# Fitting a minibinder to a Sphingomonas sulfurtransferase

The binder covers a patch of strands and loops on a rhodanese-related sulfurtransferase from Sphingomonas. The strands mix nonpolar and charged side chains, while the loops offer acidic groups and an asparagine.

Target sequence: MRSRRRSCWGFRWRGALADDPLSWLQDFYATLCDGDWEHSYGCDIGNIDNPGWMLKFDFTDTEYETATFGCVRIERSETDWLDCRKEGAIFASAGGVKNLWEMISMLRQFVEAAPAANGQD

The 73-residue minibinder meets this surface with its third and fourth helices.

Starting binder: NILKFLLSVSNEEIFDSFSDLEKYILMKMMQDYLRLAYKLGITEVKEEIERLKKFYLKVSRKYWFLIFRYDNQ

In silico complex, binder last:
Amino acid sequence: MRSRRRSCWGFRWRGALADDPLSWLQDFYATLCDGDWEHSYGCDIGNIDNPGWMLKFDFTDTEYETATFGCVRIERSETDWLDCRKEGAIFASAGGVKNLWEMISMLRQFVEAAPAANGQD
Amino acid sequence: NILKFLLSVSNEEIFDSFSDLEKYILMKMMQDYLRLAYKLGITEVKEEIERLKKFYLKVSRKYWFLIFRYDNQ
């Protein structure tokens, strides 16, 4: 283990295993698949005409359905930006051409914070 | 004239005053016009088309969620 403290953020080390947003998204999606939910709901990733990315995650019939998310808007330039919001069961986001990883990271932050909104202790 | 109309609403104060549905419709009209203009290679009103493009990109970034919301209809 390195001589640094174990946590880079708030005193806890999370390790590189969870740092890849795509790997996290795949693992998270798999936890929601129960043989039924995935035939009606899920995640959509596509392009927008700005240009950039769109990411939608439909949390209908999951423990995240009623969890709230404050709107997050980050705009560093006309080409480096993202905007995330949750409207009902839908987490929706858009961003610039290089912001997909960050949009996935915002989704992760929502999921990791949601246990408090879902009454988890 | 569609271009003349779209340019007349390509002002931030004017555009922001429209309803959510009106903003969506206008953005779709701008998108459709720009796509067709570039596909056809229109050069007669090049500066006006570039002004419209610049405005469209600004409002489509600001109001992306309206496109998401109404395109799902």

All structures and binding effects described here are computed, not measured. Each mutant is made by editing the reference, the best binder so far, and is compared with it.

## Around the target's acidic residues

Problem: Is binding impaired by Y56→R with F65→M?

Solution: Yes, it is predicted to suffer. In the reference, Y56 hydrogen-bonds to target D49 and F65 rests against target R85. The mutant cannot be placed reliably, and losing either ring could be responsible.

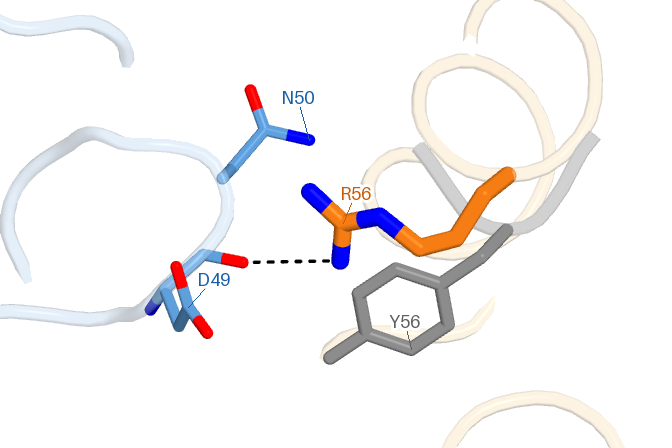
Y56→R near target D49 and N50, with the old side chain gray, the new one orange and target residues blue. Each close-up shows one of several predicted models, with close polar atoms joined by dashes; the text follows the consensus of the predictions, so the two can differ.

Problem: What is the effect of S60→R, R61→I and F68→Y on binding?

Solution: Strongly negative, by prediction. Originally, S60 hydrogen-bonds to target N50, and F68 touches target K56, I90 and A92. Binder R61 lies against target N50, E78 and W81 and forms a salt bridge with E75. Isoleucine cannot make that bridge, but the mutant's contacts are uncertain.

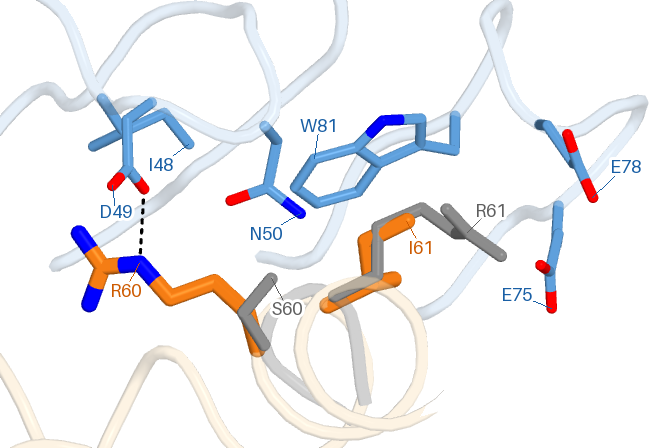
R61→I and S60→R near target N50, E75, E78 and W81.

Problem: Would adopting L57→F with R61→I improve the binder?

Solution: No, it is a large predicted setback. Binder L57 packs against target N50 and shares a backbone hydrogen bond with it. Phenylalanine may crowd that loop while isoleucine removes a useful charge, though no dependable structure confirms either idea.

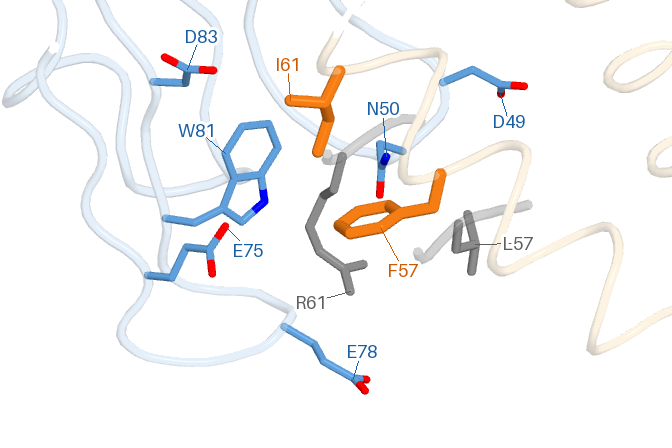
R61→I and L57→F near target D49, N50, E75 and W81.

Problem: Do R35→F and Y56→K impair binding?

Solution: Yes, modelled binding weakens. Both original residues hold target D49, R35 by a salt bridge and Y56 by a hydrogen bond. The mutant's placement is unclear, but lysine's charge apparently cannot make up for the combined loss.

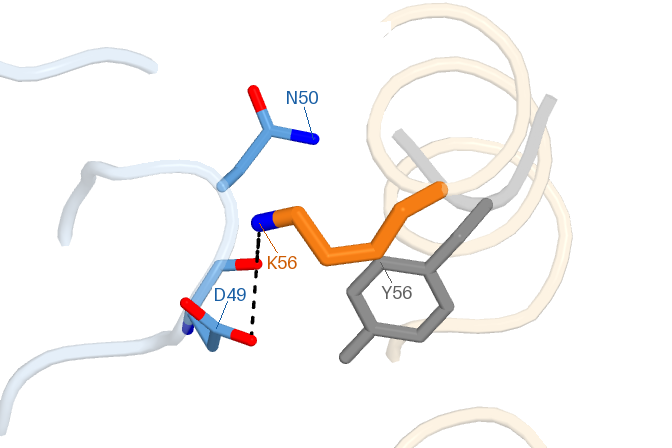
Y56→K beside target D49 and N50.

Problem: How do R35→I and R61→Q affect binding?

Solution: Very negatively, in the prediction. The edits remove the charges that pair with target D49 and E75, and no trustworthy binding arrangement emerges. Glutamine remains polar, which hints that polarity alone is insufficient at binder position 61, although R35→I may share the blame.

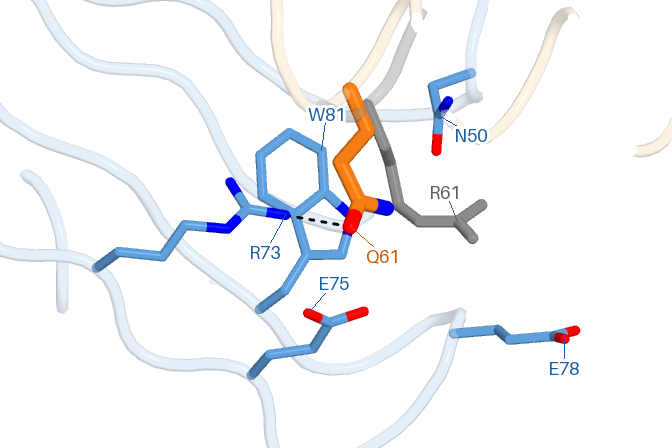
R61→Q among target N50, R73, E75, E78 and W81.

## The fourth helix against the target's D49–N50 loop

Problem: Would swapping the reference for the S60→Q mutant help?

Solution: Yes, predicted binding improves, and this becomes the reference. Serine hydrogen-bonds only to target N50. Glutamine bonds to target D49, N50 and the backbone of N50, and also packs against N50. Its longer reach and its amide, both a donor and an acceptor, plausibly suit this polar loop.

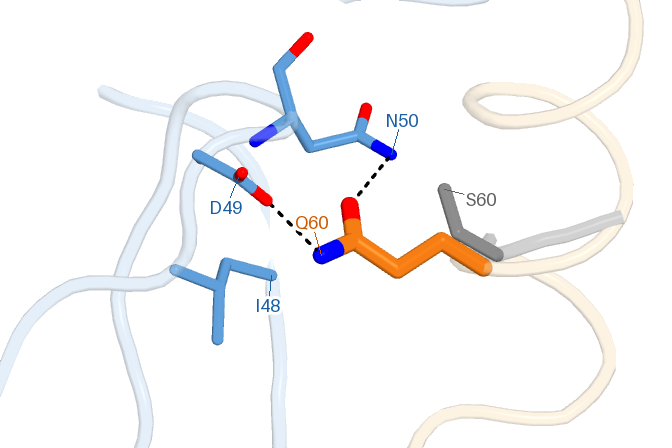
S60→Q beside target I48, D49 and N50.

Problem: Is binding impaired by L57→Y?

Solution: Yes, it is expected to weaken. Tyrosine keeps leucine's contacts with target N50, but binder Q60 loses hydrogen bonds to target D49 and N50, and binder R35 loses its salt bridge. The bulky ring may disturb how its neighbours meet the loop.

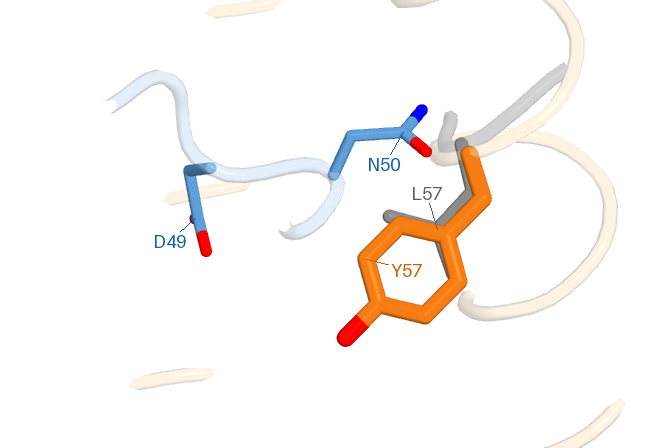
L57→Y beside target D49 and N50.

Problem: What is the effect of Q31→M, L57→V and F68→Y?

Solution: Sharply negative for computed binding. Methionine cannot reproduce Q31's hydrogen bond to target D49, valine offers less reach toward target N50, and tyrosine adds a hydroxyl where F68 meets target M54, K56 and A92. With the mutant's position unresolved, any of these could matter.

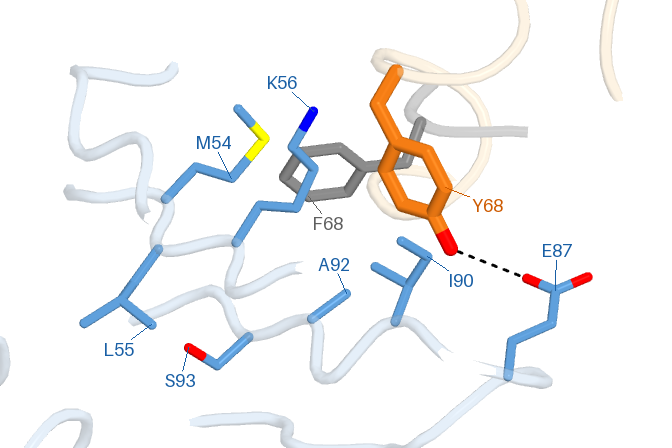
F68→Y near target M54, K56, I90 and A92.

Problem: Would Q60→M improve on the reference?

Solution: No, it is predicted to be a lateral change, so Q60 stays. Methionine gives up the hydrogen bonds but lies against target D49 and N50. Packing may compensate for the lost polar contacts.

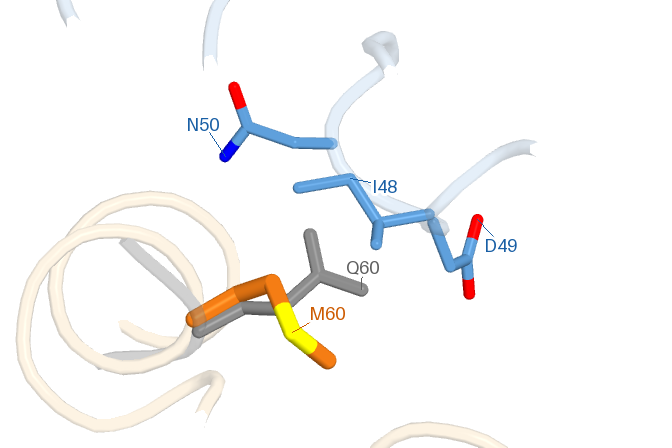
Q60→M beside target I48, D49 and N50.

Problem: Does Q60→T impair binding?

Solution: No, modelled binding is roughly preserved, and the reference stands. Threonine keeps only a hydrogen bond to target N50, much like the original serine. The contacts do not explain why it matches glutamine.

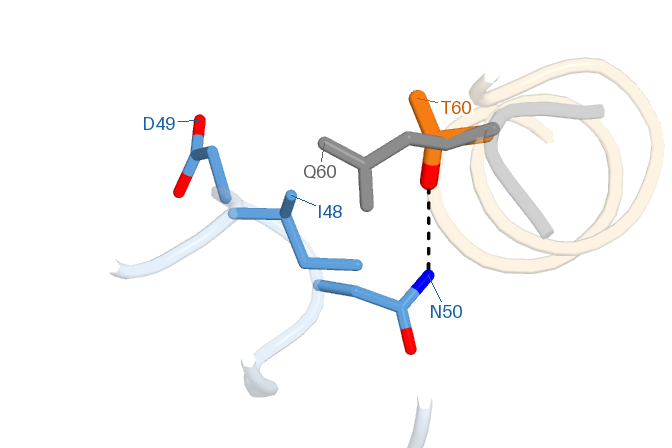
Q60→T beside target I48, D49 and N50.

## The target's strands and the neighbouring loop

Problem: What do L21→F and F65→Y do to binding?

Solution: The predicted effect is positive, and both edits enter the reference. Binder position 21 makes no lasting target contact before or after. Tyrosine rests on target R85 as phenylalanine does, a common pairing of ring and arginine, while binder R35 loses its bridge to target D49. These contacts do not account for the gain, and neither edit can be credited alone.

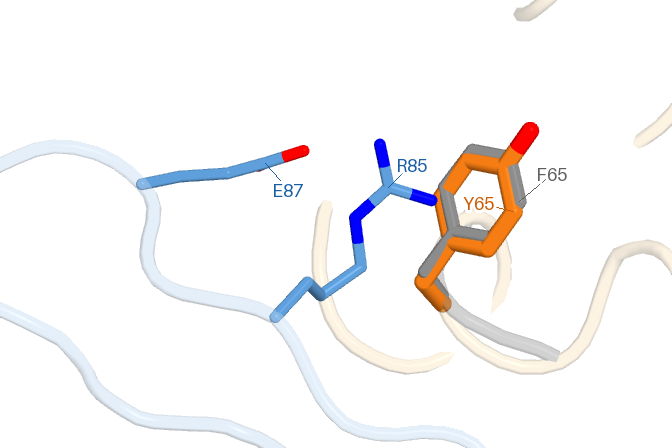
F65→Y beside target R85 and E87.

Problem: Would adopting Q60→N, R61→T and Y65→M help?

Solution: No, it is a major computed setback. The edits shorten the amide facing the loop, remove the ring on target R85, and replace an arginine that now meets target N50, E78 and W81 and shares a backbone hydrogen bond with target R73. The new complex is too uncertain to interpret.

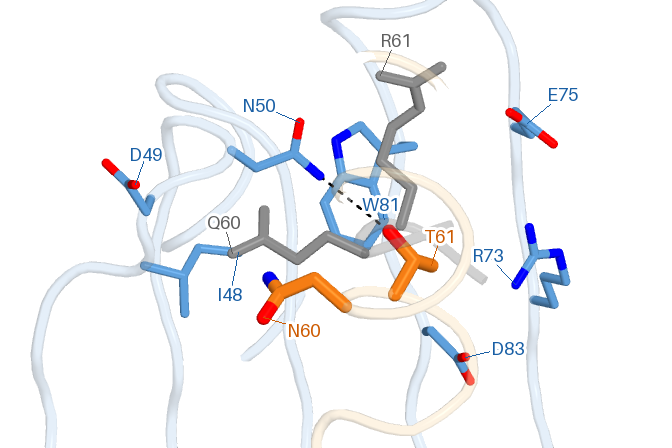
R61→T and Q60→N near target D49, N50, R73 and W81.

Problem: Is binding impaired by R35→K with Q60→L?

Solution: Yes, according to the prediction. K35 only grazes target D49, where R35 has no stable contact. Leucine packs against target D49 and N50 without glutamine's hydrogen bonds, and binder Y56 loses its hold on D49. Since methionine is tolerated at 60, leucine's branched shape or the accompanying edit may matter more than lost polarity.

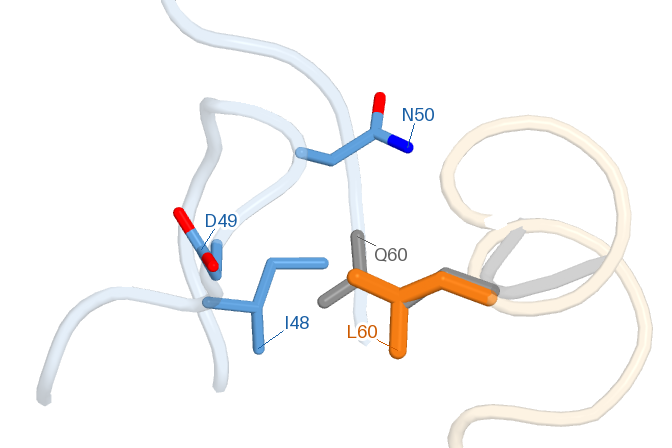
Q60→L beside target I48, D49 and N50.

Problem: What is the predicted effect of R35→K, V45→N and L57→K?

Solution: Neutral, so none is kept. Binder positions 35 and 45 have no persistent target contact in either design. K57 preserves leucine's contacts with target N50, and binder R61 regains its bridge to target E75, without a clear net benefit.

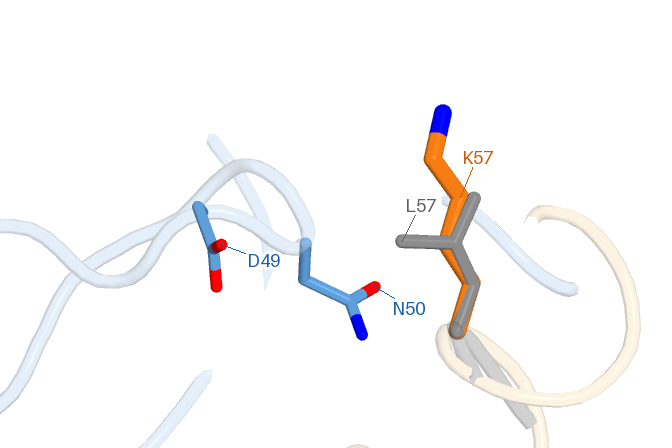
L57→K beside target D49 and N50.

Problem: Would the L57→S mutant make a better reference?

Solution: No, it is a setback for modelled binding. Serine retains the backbone hydrogen bond with target N50 but loses the packing. Binder Y56 and Q60 also lose their hydrogen bonds to target D49, suggesting that a longer side chain at 57 supports its neighbours.

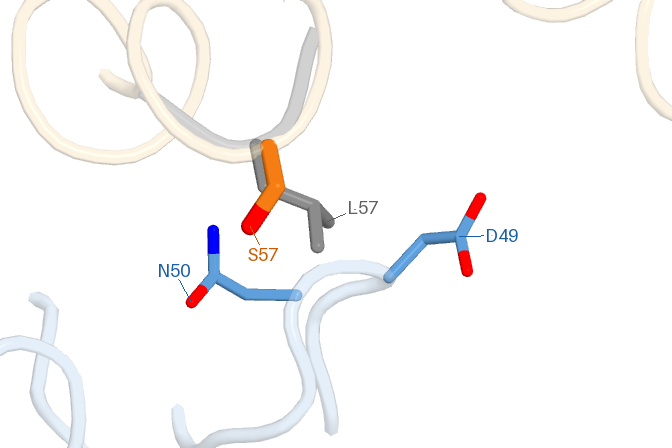
L57→S beside target D49 and N50.

Problem: Does L57→K alone impair binding?

Solution: No, predicted binding is about the same, and the reference is unchanged. Lysine keeps the packing and backbone bond at target N50, and binder R61 again pairs with target E75. Lysine's long, flexible hydrocarbon stem probably stands in for leucine.

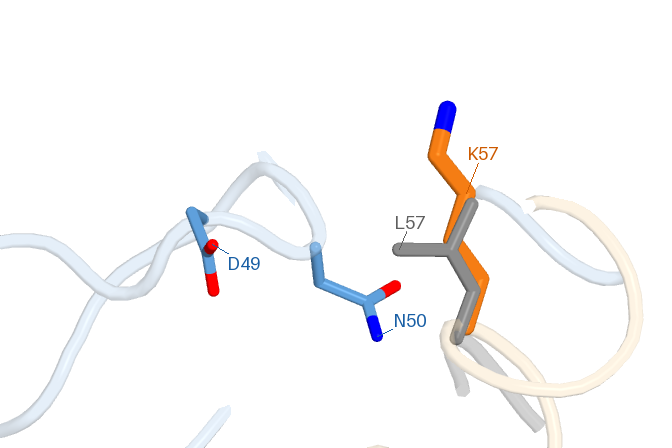
L57→K near target D49 and N50.

Problem: What is the effect of R51→E, L57→K and F68→V?

Solution: Positive for computed binding, and all three are carried forward. Binder position 51 makes no sustained target contact with either residue, and K57 keeps the contacts with target N50. V68 touches target K56 as well as M54 and A92, which F68 already meets. Binder W64 gains packing against target M54, and binder R61 bridges to target E75. The smaller valine may let the helix settle against the strands. L57→K alone is neutral, but the contributions within this combination cannot be separated.

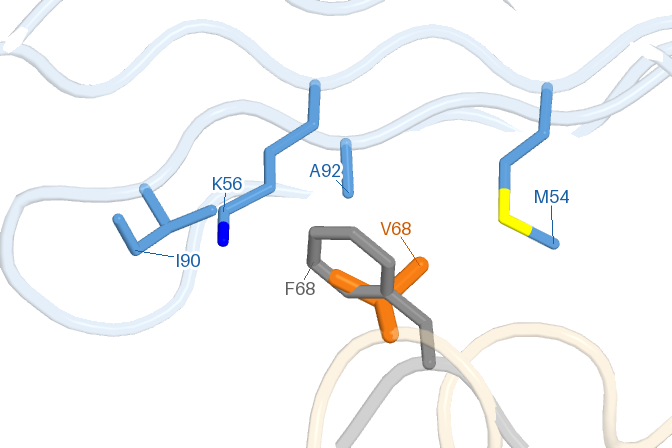
F68→V near target M54, K56, I90 and A92.

## The whole interface

The best design carries L21→F, R51→E, L57→K, S60→Q, F65→Y and F68→V. It is predicted to bind far better than the start, and its interface is modelled with confidence.

Final binder: NILKFLLSVSNEEIFDSFSDFEKYILMKMMQDYLRLAYKLGITEVKEEIEELKKFYKKVQRKYWYLIVRYDNQ

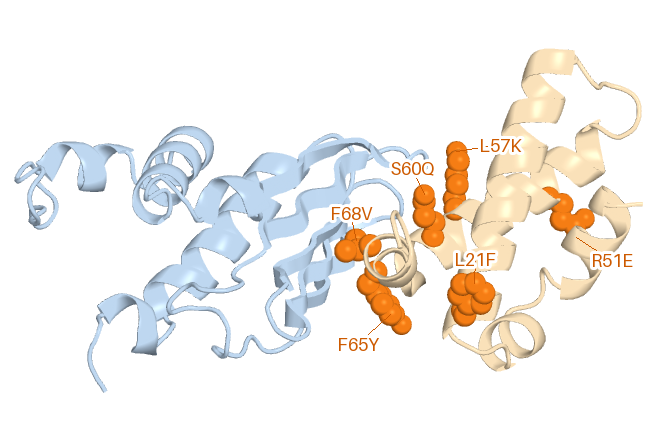
The final complex, with the target pale blue, the binder pale orange and side chains that differ from the start as orange spheres.

At the target's D49–N50 loop, the predictions favor hydrogen-bonding partners at binder positions 31, 56 and 60. Glutamine at 60 outperforms serine, although methionine and threonine do about as well as glutamine. Position 57 suits leucine or lysine, while small serine and bulky tyrosine are best avoided.

Near target E75, E78 and W81, the predictions favor keeping binder R61. Every mutant that replaces it fares far worse, though each also carries other edits.

Over the strands, the favored design lays W64 across the surface with a hydrogen bond to target D83, and pairs R69 with target E87 despite the nearby positive charge of target R85. Neither binder position is tested by an edit. The design also keeps an aromatic ring at 65 against target R85 and a compact nonpolar side chain at 68 against target M54, K56 and A92. Methionine at 65 and tyrosine at 68 appear only in mutants with weaker predicted binding, always alongside other edits, so both call for caution.